# Fitting an antibody around a target aspartate

At the heart of this site sat an aspartate, on a loop between short helices of an antibiotic biosynthesis monooxygenase from Halobacteriales. Our binder was an antibody Fv that approached it with both its heavy chain (HC) and its light chain (LC).

Here was the target: MLVVANHLPVAPEHEADFVELFEERVAQLGGRSGLEKVEILRQREGNQFVVQAYWESRDAFEQWRDSDDFVAAHADLPSEMFTGQNRLEIYDLAAVFEPDA

And here was the starting binder: VH: QVQLPESGPRLVKPSETLSLTCSVSGESIGINRAYLTWIRQHPGKGLEWIGNIYRETFKSYSPSLKTRLTISIDTSKNQFYLRLNSATAADTAVYYCARKVVYYRSGASLVDGMDVWGQGTTVTVSS VL: DIVMTQSPLSLPVTPGEPASISCRSSQSLLNMFGITELDWYLQKPGQSPQLLIYLVSYRYSGVPDRFSGSGSGTYFTLKISRVEAEDVGVYYCMQGLKGPYTFGQGTKVEIK

This is the structural model for those sequences.
Amino acid sequence: MLVVANHLPVAPEHEADFVELFEERVAQLGGRSGLEKVEILRQREGNQFVVQAYWESRDAFEQWRDSDDFVAAHADLPSEMFTGQNRLEIYDLAAVFEPDA
Amino acid sequence: QVQLPESGPRLVKPSETLSLTCSVSGESIGINRAYLTWIRQHPGKGLEWIGNIYRETFKSYSPSLKTRLTISIDTSKNQFYLRLNSATAADTAVYYCARKVVYYRSGASLVDGMDVWGQGTTVTVSS
Amino acid sequence: DIVMTQSPLSLPVTPGEPASISCRSSQSLLNMFGITELDWYLQKPGQSPQLLIYLVSYRYSGVPDRFSGSGSGTYFTLKISRVEAEDVGVYYCMQGLKGPYTFGQGTKVEIK
Repeated sequence: MLVVANHLPVAPEHEADFVELFEERVAQLGGRSGLEKVEILRQREGNQFVVQAYWESRDAFEQWRDSDDFVAAHADLPSEMFTGQNRLEIYDLAAVFEPDA
Repeated sequence: QVQLPESGPRLVKPSETLSLTCSVSGESIGINRAYLTWIRQHPGKGLEWIGNIYRETFKSYSPSLKTRLTISIDTSKNQFYLRLNSATAADTAVYYCARKVVYYRSGASLVDGMDVWGQGTTVTVSS
Repeated sequence: DIVMTQSPLSLPVTPGEPASISCRSSQSLLNMFGITELDWYLQKPGQSPQLLIYLVSYRYSGVPDRFSGSGSGTYFTLKISRVEAEDVGVYYCMQGLKGPYTFGQGTKVEIK
């Protein structure tokens, strides 16, 4: 399992716009092969958001990243929505612990 | 079929407000669907981007026009508008509205860019 | 502001021959997600502009395959593999990276 975390600095006046816009784009990924889960995390204090996606494999992620769907989802985003550069981090999922219900 | 006819007075006196309407037909422009853009072309010159609106909250204006310019939308009338206050002869141009699709359509061809333009309307600023 | 510079500004062509138009930007048009935001438009005589190519190399629906776009960073090219009489007009590149969004000066293509 591959975890891809994109850290995005969002302008404070556009936080609601960011969530709405990215929810729409994430929803279009819902039938994508190999995609397990996507989370949009808002920093409680600060302006960082994290779009965190869980992929079955590196191959599944790379197939999506090289696709026209990726281009469509990431083109022409309003530049004023962001305050700086993103930071992309890629992890292998090392362990999962499920607490007893 | 999407169409974007521009309308408004063809002659504007100096110091008056230049007001144009873009009437959208063939689709609902909805607040969050596309960039709605105004572009002008001075006689014998190239294209000049004036401003756009996207999702109601992203308004962008040409810096040279920003202090005189307002772009607005009325989704109930399926129209968007250009107001340019304090018109001068330098504002004489053909004005176009254009739609920029920025969203992936499931099961359809990918489209991005200003794919639908109005026919243009000539505005002359003269006494 | 991002300045877009086209070359040549006038391009007389012979039908059936290839044509090439270049466009340079004053800064990279690559957005933070790795997408390059450069479009091409054609304004035929007496008409509104029409979209030809978006995002460097994607051909708009209905545009003939003799049109192709390429490039990266700050340098972009529109090519017509075999010019036809209906291809005359003014070609514009446009950056979509950030406002104010800007066009190149235009390249007038005409039959010689």

That aspartate was Asp76. It formed a salt bridge with HC Lys100, while CDR-H2 met an acidic helix and CDR-L1 lay against a largely hydrophobic patch. Binder residues always carry HC or LC, the rest are the target's, and numbering runs sequentially along each chain. All structures and outcomes were computed, and none was confirmed by experiment.

## 1. HC Asn32Arg + HC Arg55Asn

Introducing HC Asn32Arg + HC Arg55Asn decreased the binder's predicted affinity. HC Arg55 had formed salt bridges with Glu20 and Glu24 and rested on Leu21, whereas the shorter, neutral asparagine offered only a hydrogen bond to Asp17. HC position 32 made no lasting contact either way. Neighboring contacts shifted too, but the lost charge pairing was the likeliest cost. The starting design remained the current lead.

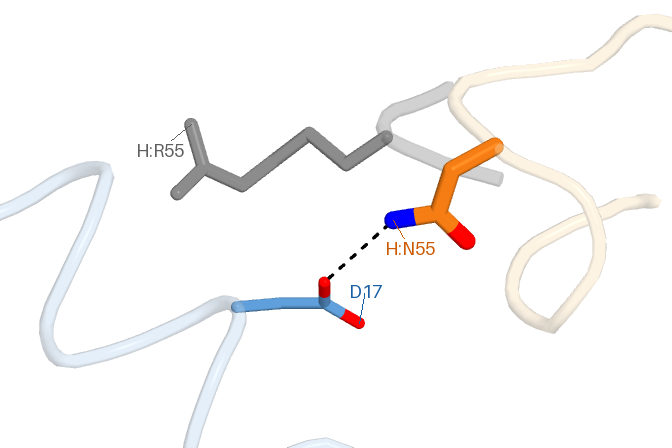
HC Arg55Asn near Asp17, with the old binder laid onto the new pose, the old side chain gray, the new one orange and target residues blue. The close-ups each come from a single predicted structure, whose polar contacts are dashed; the text goes by what most predictions agree on, which may be fewer bonds.

## 2. HC Tyr35Asn + LC Leu55Gln

HC Tyr35Asn + LC Leu55Gln was predicted to make the binder less potent at binding than the current lead. HC Tyr35 had hydrogen-bonded to the Asp76 backbone, and LC Leu55 had leaned on Ala75. Both new side chains merely grazed the target. Asparagine probably lacked the reach, and polar glutamine may have been a poor partner for alanine's methyl group.

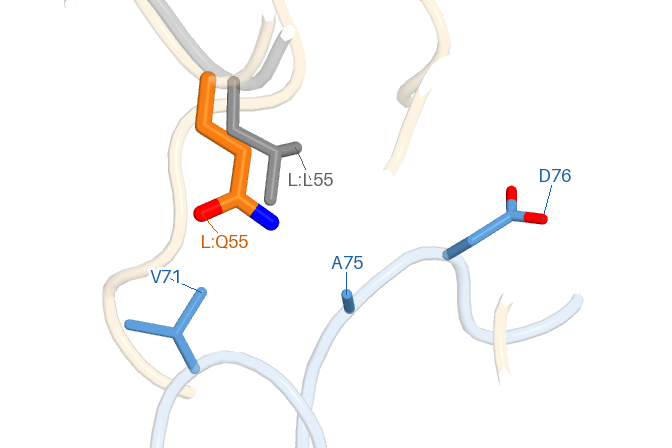
LC Leu55Gln beside Val71, Ala75 and Asp76.

## 3. LC Glu37Leu + LC Leu55Asp

Modelled binding strength for LC Glu37Leu + LC Leu55Asp was far lower than for the current lead. This candidate could not be placed reliably on the target, so we had only the old contacts to reason from. Leucine could not reproduce the hydrogen bond from LC Glu37 to the Asp76 backbone, and aspartate would have brought a negative charge against Ala75 on an already acidic surface.

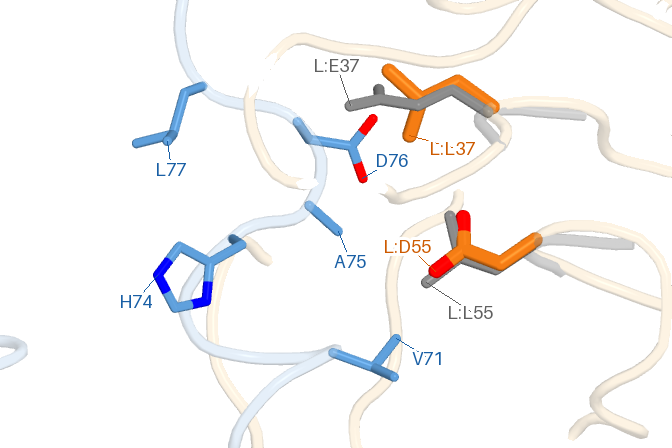
LC Glu37Leu + LC Leu55Asp laid onto the earlier design's pose, near Val71, Ala75 and Asp76.

## 4. LC Met32Leu + LC Phe33Pro

Introducing LC Met32Leu + LC Phe33Pro sharply decreased predicted affinity, and no trustworthy arrangement of the complex emerged. Consider what had been there: LC Phe33 nestled among Leu8, His74, Leu77 and Phe82, with LC Met32 against Phe82 and Asn86. Proline removed the aromatic ring and restricted the backbone, either of which could have undone that fit.

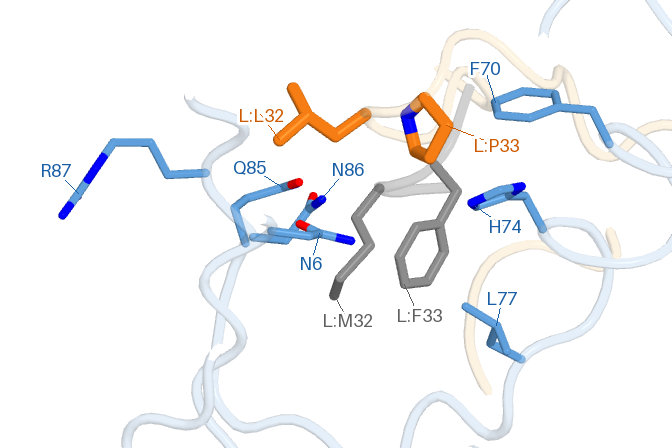
LC Met32Leu + LC Phe33Pro with Phe70, His74, Leu77 and Asn86.

## 5. HC Arg55Val + LC Phe33Leu

HC Arg55Val + LC Phe33Leu gave a much less potent predicted binder than the current lead. Again, its position on the target was uncertain. Valine could not pair with Glu20 or Glu24, and leucine, though hydrophobic, lacked phenylalanine's broad face. With both regions altered together, the damage could not be apportioned.

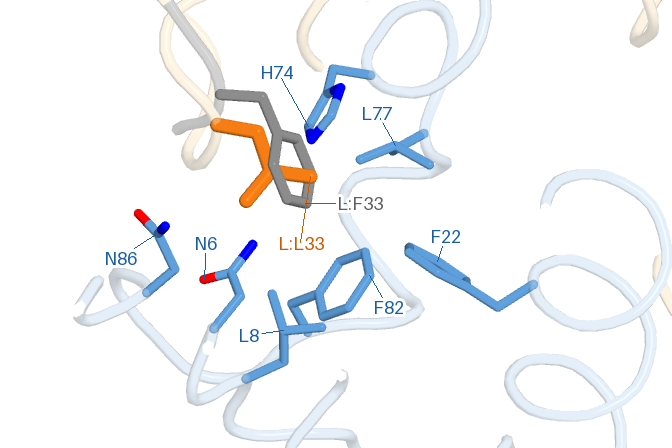
LC Phe33Leu among Leu8, His74, Leu77 and Phe82.

## 6. HC Thr57Ser + LC Glu37Gln

Computed binding strength for HC Thr57Ser + LC Glu37Gln was higher than for the current lead. LC Glu37 had held a negative charge close to Asp76. Glutamine, similar in size but neutral, hydrogen-bonded to the backbone of Ala75 instead of Asp76. HC Ser57 kept threonine's hydrogen bond to Asp17. Relief of repulsion was the plausible explanation, although neither replacement was tested alone. Both were carried forward.

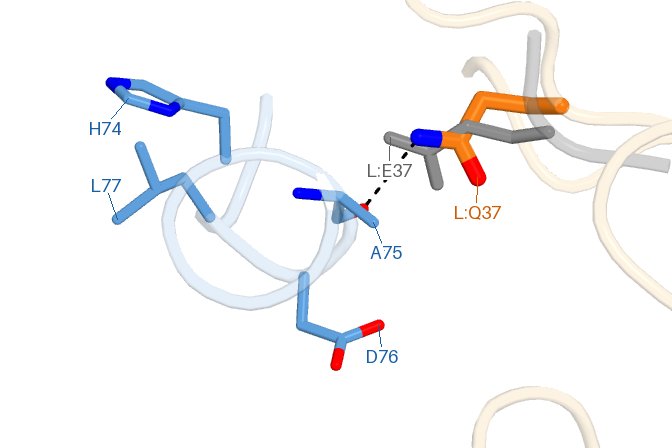
LC Glu37Gln alongside His74, Ala75, Asp76 and Leu77.

## 7. HC Ser60Ala + LC Tyr58Gln

Introducing HC Ser60Ala + LC Tyr58Gln into this new lead decreased its predicted affinity. LC Tyr58 had hydrogen-bonded to Asp68, and glutamine apparently fell short of it. HC Ser60 had only brushed Glu80, and alanine gave up even that. Nearby packing against Asp68 and Ala75 also disappeared, suggesting that this edge of the interface had loosened.

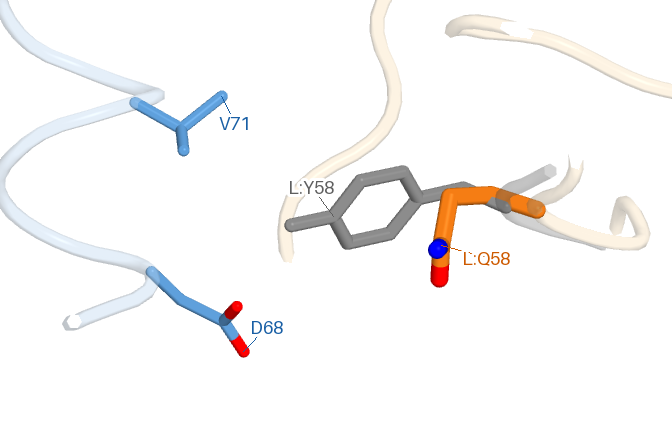
LC Tyr58Gln with Asp68 and Val71.

## 8. HC Lys100Arg + LC Ile35Leu

HC Lys100Arg + LC Ile35Leu was predicted to render the binder far less potent than the current lead. Yet both replacements looked conservative. Arginine kept the salt bridge to Asp76, and leucine still touched Val71, His74 and Ala75, though not Phe70. LC Leu55 and LC Tyr58 lost their contacts while new polar ones formed elsewhere. Side-chain shape may have mattered, but the contacts did not explain so large a drop.

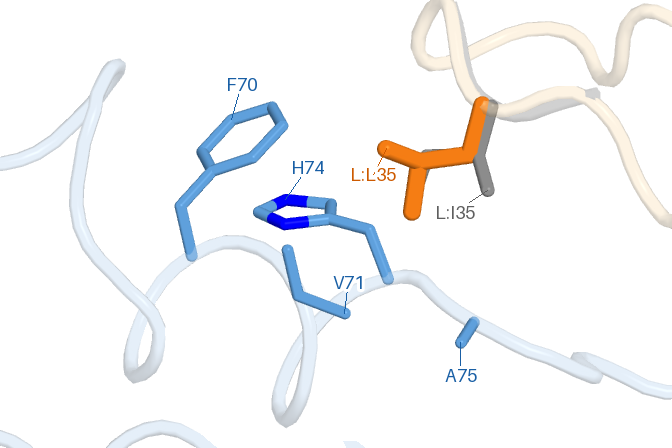
LC Ile35Leu beside Phe70, Val71, His74 and Ala75.

## 9. HC Tyr35Arg + HC Val102Ser

Predicted binding strength for HC Tyr35Arg + HC Val102Ser seemed about level with the current lead. Arginine made a salt bridge to Asp76 in place of tyrosine's packing and hydrogen bond to its backbone, and serine touched Asp76 as valine had. HC Arg33 also gained salt bridges to Glu20 and Glu24. Perhaps the new pairings only repaid the lost contacts and the cost of stripping water from charges. Neither replacement was kept.

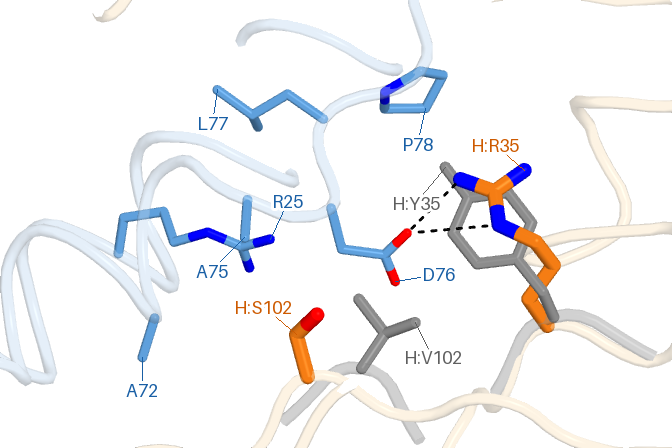
HC Tyr35Arg + HC Val102Ser around Ala75, Asp76 and Pro78.

## 10. HC Tyr104Lys + LC Tyr58Lys

Introducing HC Tyr104Lys + LC Tyr58Lys decreased modelled affinity. You might have expected lysines to suit an acidic target, but neither found a stable partner. HC Tyr104 had lain against Gln28, Asp69 and Ala72, with its backbone hydrogen-bonded to Gln28, and LC Tyr58 had bonded to Asp68. Unpaired positive charge appeared to be no substitute for well-placed tyrosines.

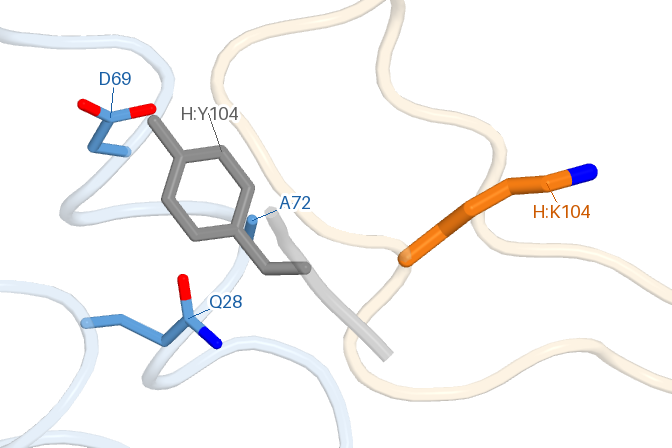
HC Tyr104Lys near Gln28, Asp69 and Ala72.

## 11. HC Arg55His + HC Ser57Gln

HC Arg55His + HC Ser57Gln made the binder less potent than the current lead in the prediction. Histidine, shorter than arginine and mostly uncharged, scarcely reached Glu20 and made no salt bridges. Glutamine touched Asp17 without serine's hydrogen bond. HC Arg33 picked up Leu21 and Glu24, apparently without making up the difference.

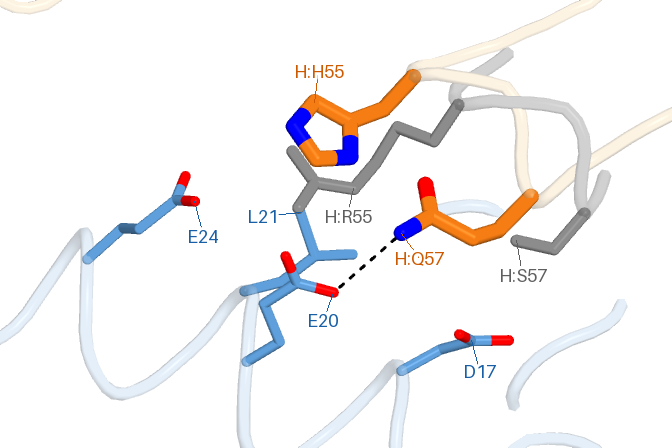
HC Arg55His + HC Ser57Gln with Asp17, Glu20, Leu21 and Glu24.

## 12. HC Tyr104Phe + LC Gly99Pro

Expected binding strength for HC Tyr104Phe + LC Gly99Pro was higher than for the current lead. HC Phe104 gave up Asp69 and the backbone hydrogen bond to Gln28, but settled against Glu24, Arg25, Gln28, Ala72 and Ala73. Losing the hydroxyl may have let the ring fit better between the helices.

LC Pro99 only skimmed Ser79 and Glu80, where glycine had made no steady contact, and it may have stiffened CDR-L3. Elsewhere, HC Arg33 paired with Glu24 and HC Ser60 hydrogen-bonded to Glu80. The credit could not be divided, and both replacements went forward.

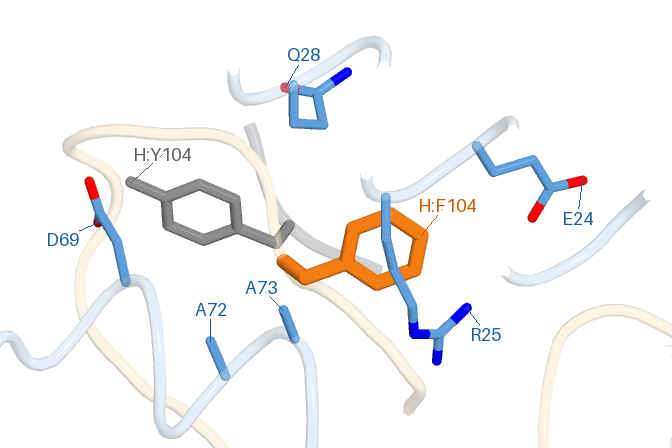
HC Tyr104Phe among Glu24, Arg25, Gln28, Asp69, Ala72 and Ala73.

## 13. HC Val102Ser + LC Ile35Val

Introducing HC Val102Ser + LC Ile35Val into the updated lead decreased its predicted affinity. Serine now hardly met Asp76, while the smaller LC Val35 retained Val71, His74 and Ala75. Backbone hydrogen bonds from HC Ser106 to Gln28 and from HC Gly107 to Asp69 were lost. Trimming both side chains probably slackened the fit.

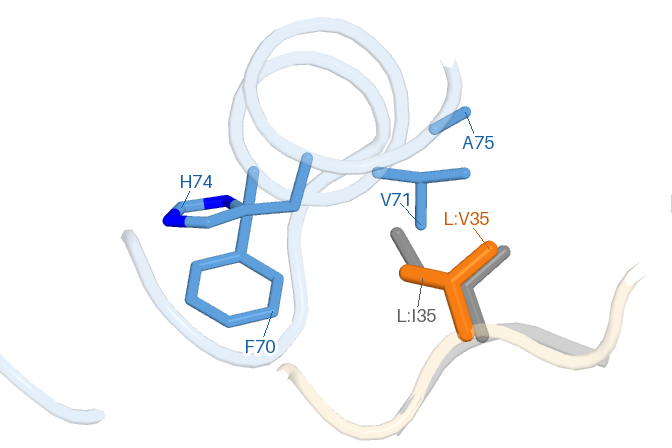
LC Ile35Val beside Phe70, Val71, His74 and Ala75.

## 14. HC Asn32Lys + LC Ile35Val

HC Asn32Lys + LC Ile35Val was computed to leave the binder less potent than the current lead. HC position 32 again engaged nothing consistently. Valine kept isoleucine's partners, but HC Gly107 lost Asp69 and HC Leu110 lost Val71, even as LC Tyr58 gained packing. The valine shared with candidate 13 suggested, without proving it, that isoleucine's extra carbon mattered.

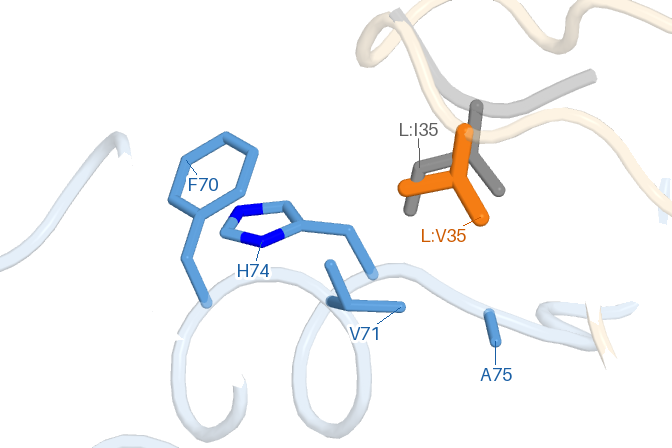
LC Ile35Val in this candidate, with Phe70, Val71, His74 and Ala75.

## 15. HC Ser106Pro + HC Leu110Pro

Predicted binding strength for HC Ser106Pro + HC Leu110Pro was lower than for the current lead. HC Ser106 had hydrogen-bonded to Asp69 and, through its backbone, to Gln28. Proline, with neither a hydroxyl nor an amide hydrogen, simply rested on Gln28. HC Pro110 kept Asp68 and Ala72 but lost Val71. Any benefit from a stiffer loop seemed outweighed, and the pair was dropped.

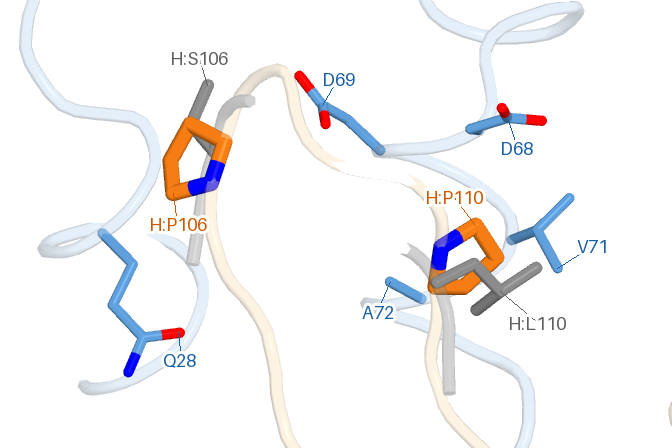
HC Ser106Pro + HC Leu110Pro with Gln28, Asp68, Asp69, Val71 and Ala72.

## The resulting design and what the predictions favored

The best design overall was candidate 12, carrying HC Thr57Ser + HC Tyr104Phe + LC Glu37Gln + LC Gly99Pro. It was predicted to bind far better than the start, with a confidently modelled interface.

Here was its sequence: VH: QVQLPESGPRLVKPSETLSLTCSVSGESIGINRAYLTWIRQHPGKGLEWIGNIYRESFKSYSPSLKTRLTISIDTSKNQFYLRLNSATAADTAVYYCARKVVYFRSGASLVDGMDVWGQGTTVTVSS VL: DIVMTQSPLSLPVTPGEPASISCRSSQSLLNMFGITQLDWYLQKPGQSPQLLIYLVSYRYSGVPDRFSGSGSGTYFTLKISRVEAEDVGVYYCMQGLKPPYTFGQGTKVEIK

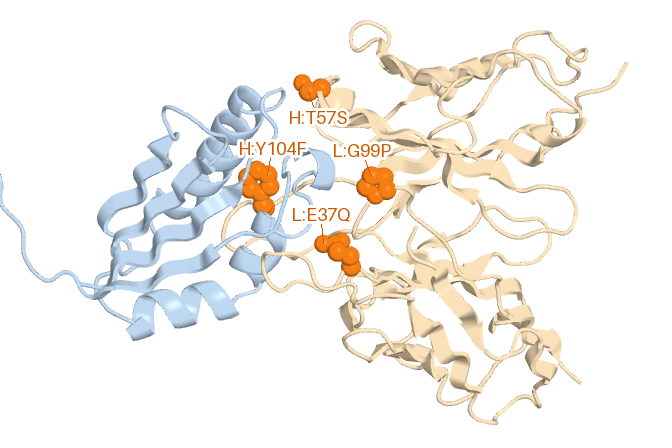
The whole final complex, with the target pale blue, the binder pale orange and side chains that differ from the start as orange spheres.

So what did this target want? Because replacements came in pairs, each lesson was an inference. Around Asp76, the predictions favored HC Lys100 for charge pairing, HC Tyr35 and HC Val102 for packing, and neutral LC Gln37 over an acid. Along the acidic helix, they favored long, positive HC Arg55 and the small hydroxyl of HC Ser57, flanked by the aromatic HC Tyr54 and HC Phe58, which were never varied.

They also favored aromatic rings at LC Phe33 and HC Phe104, aliphatic bulk at LC Ile35, LC Leu55 and HC Leu110, and hydrogen bond donors at LC Tyr58 and HC Ser106. They went against shortening HC Arg55, reshaping LC Ile35, exchanging contacting tyrosines for unpaired lysines, and placing proline where a ring or a hydrogen bond already engaged the target.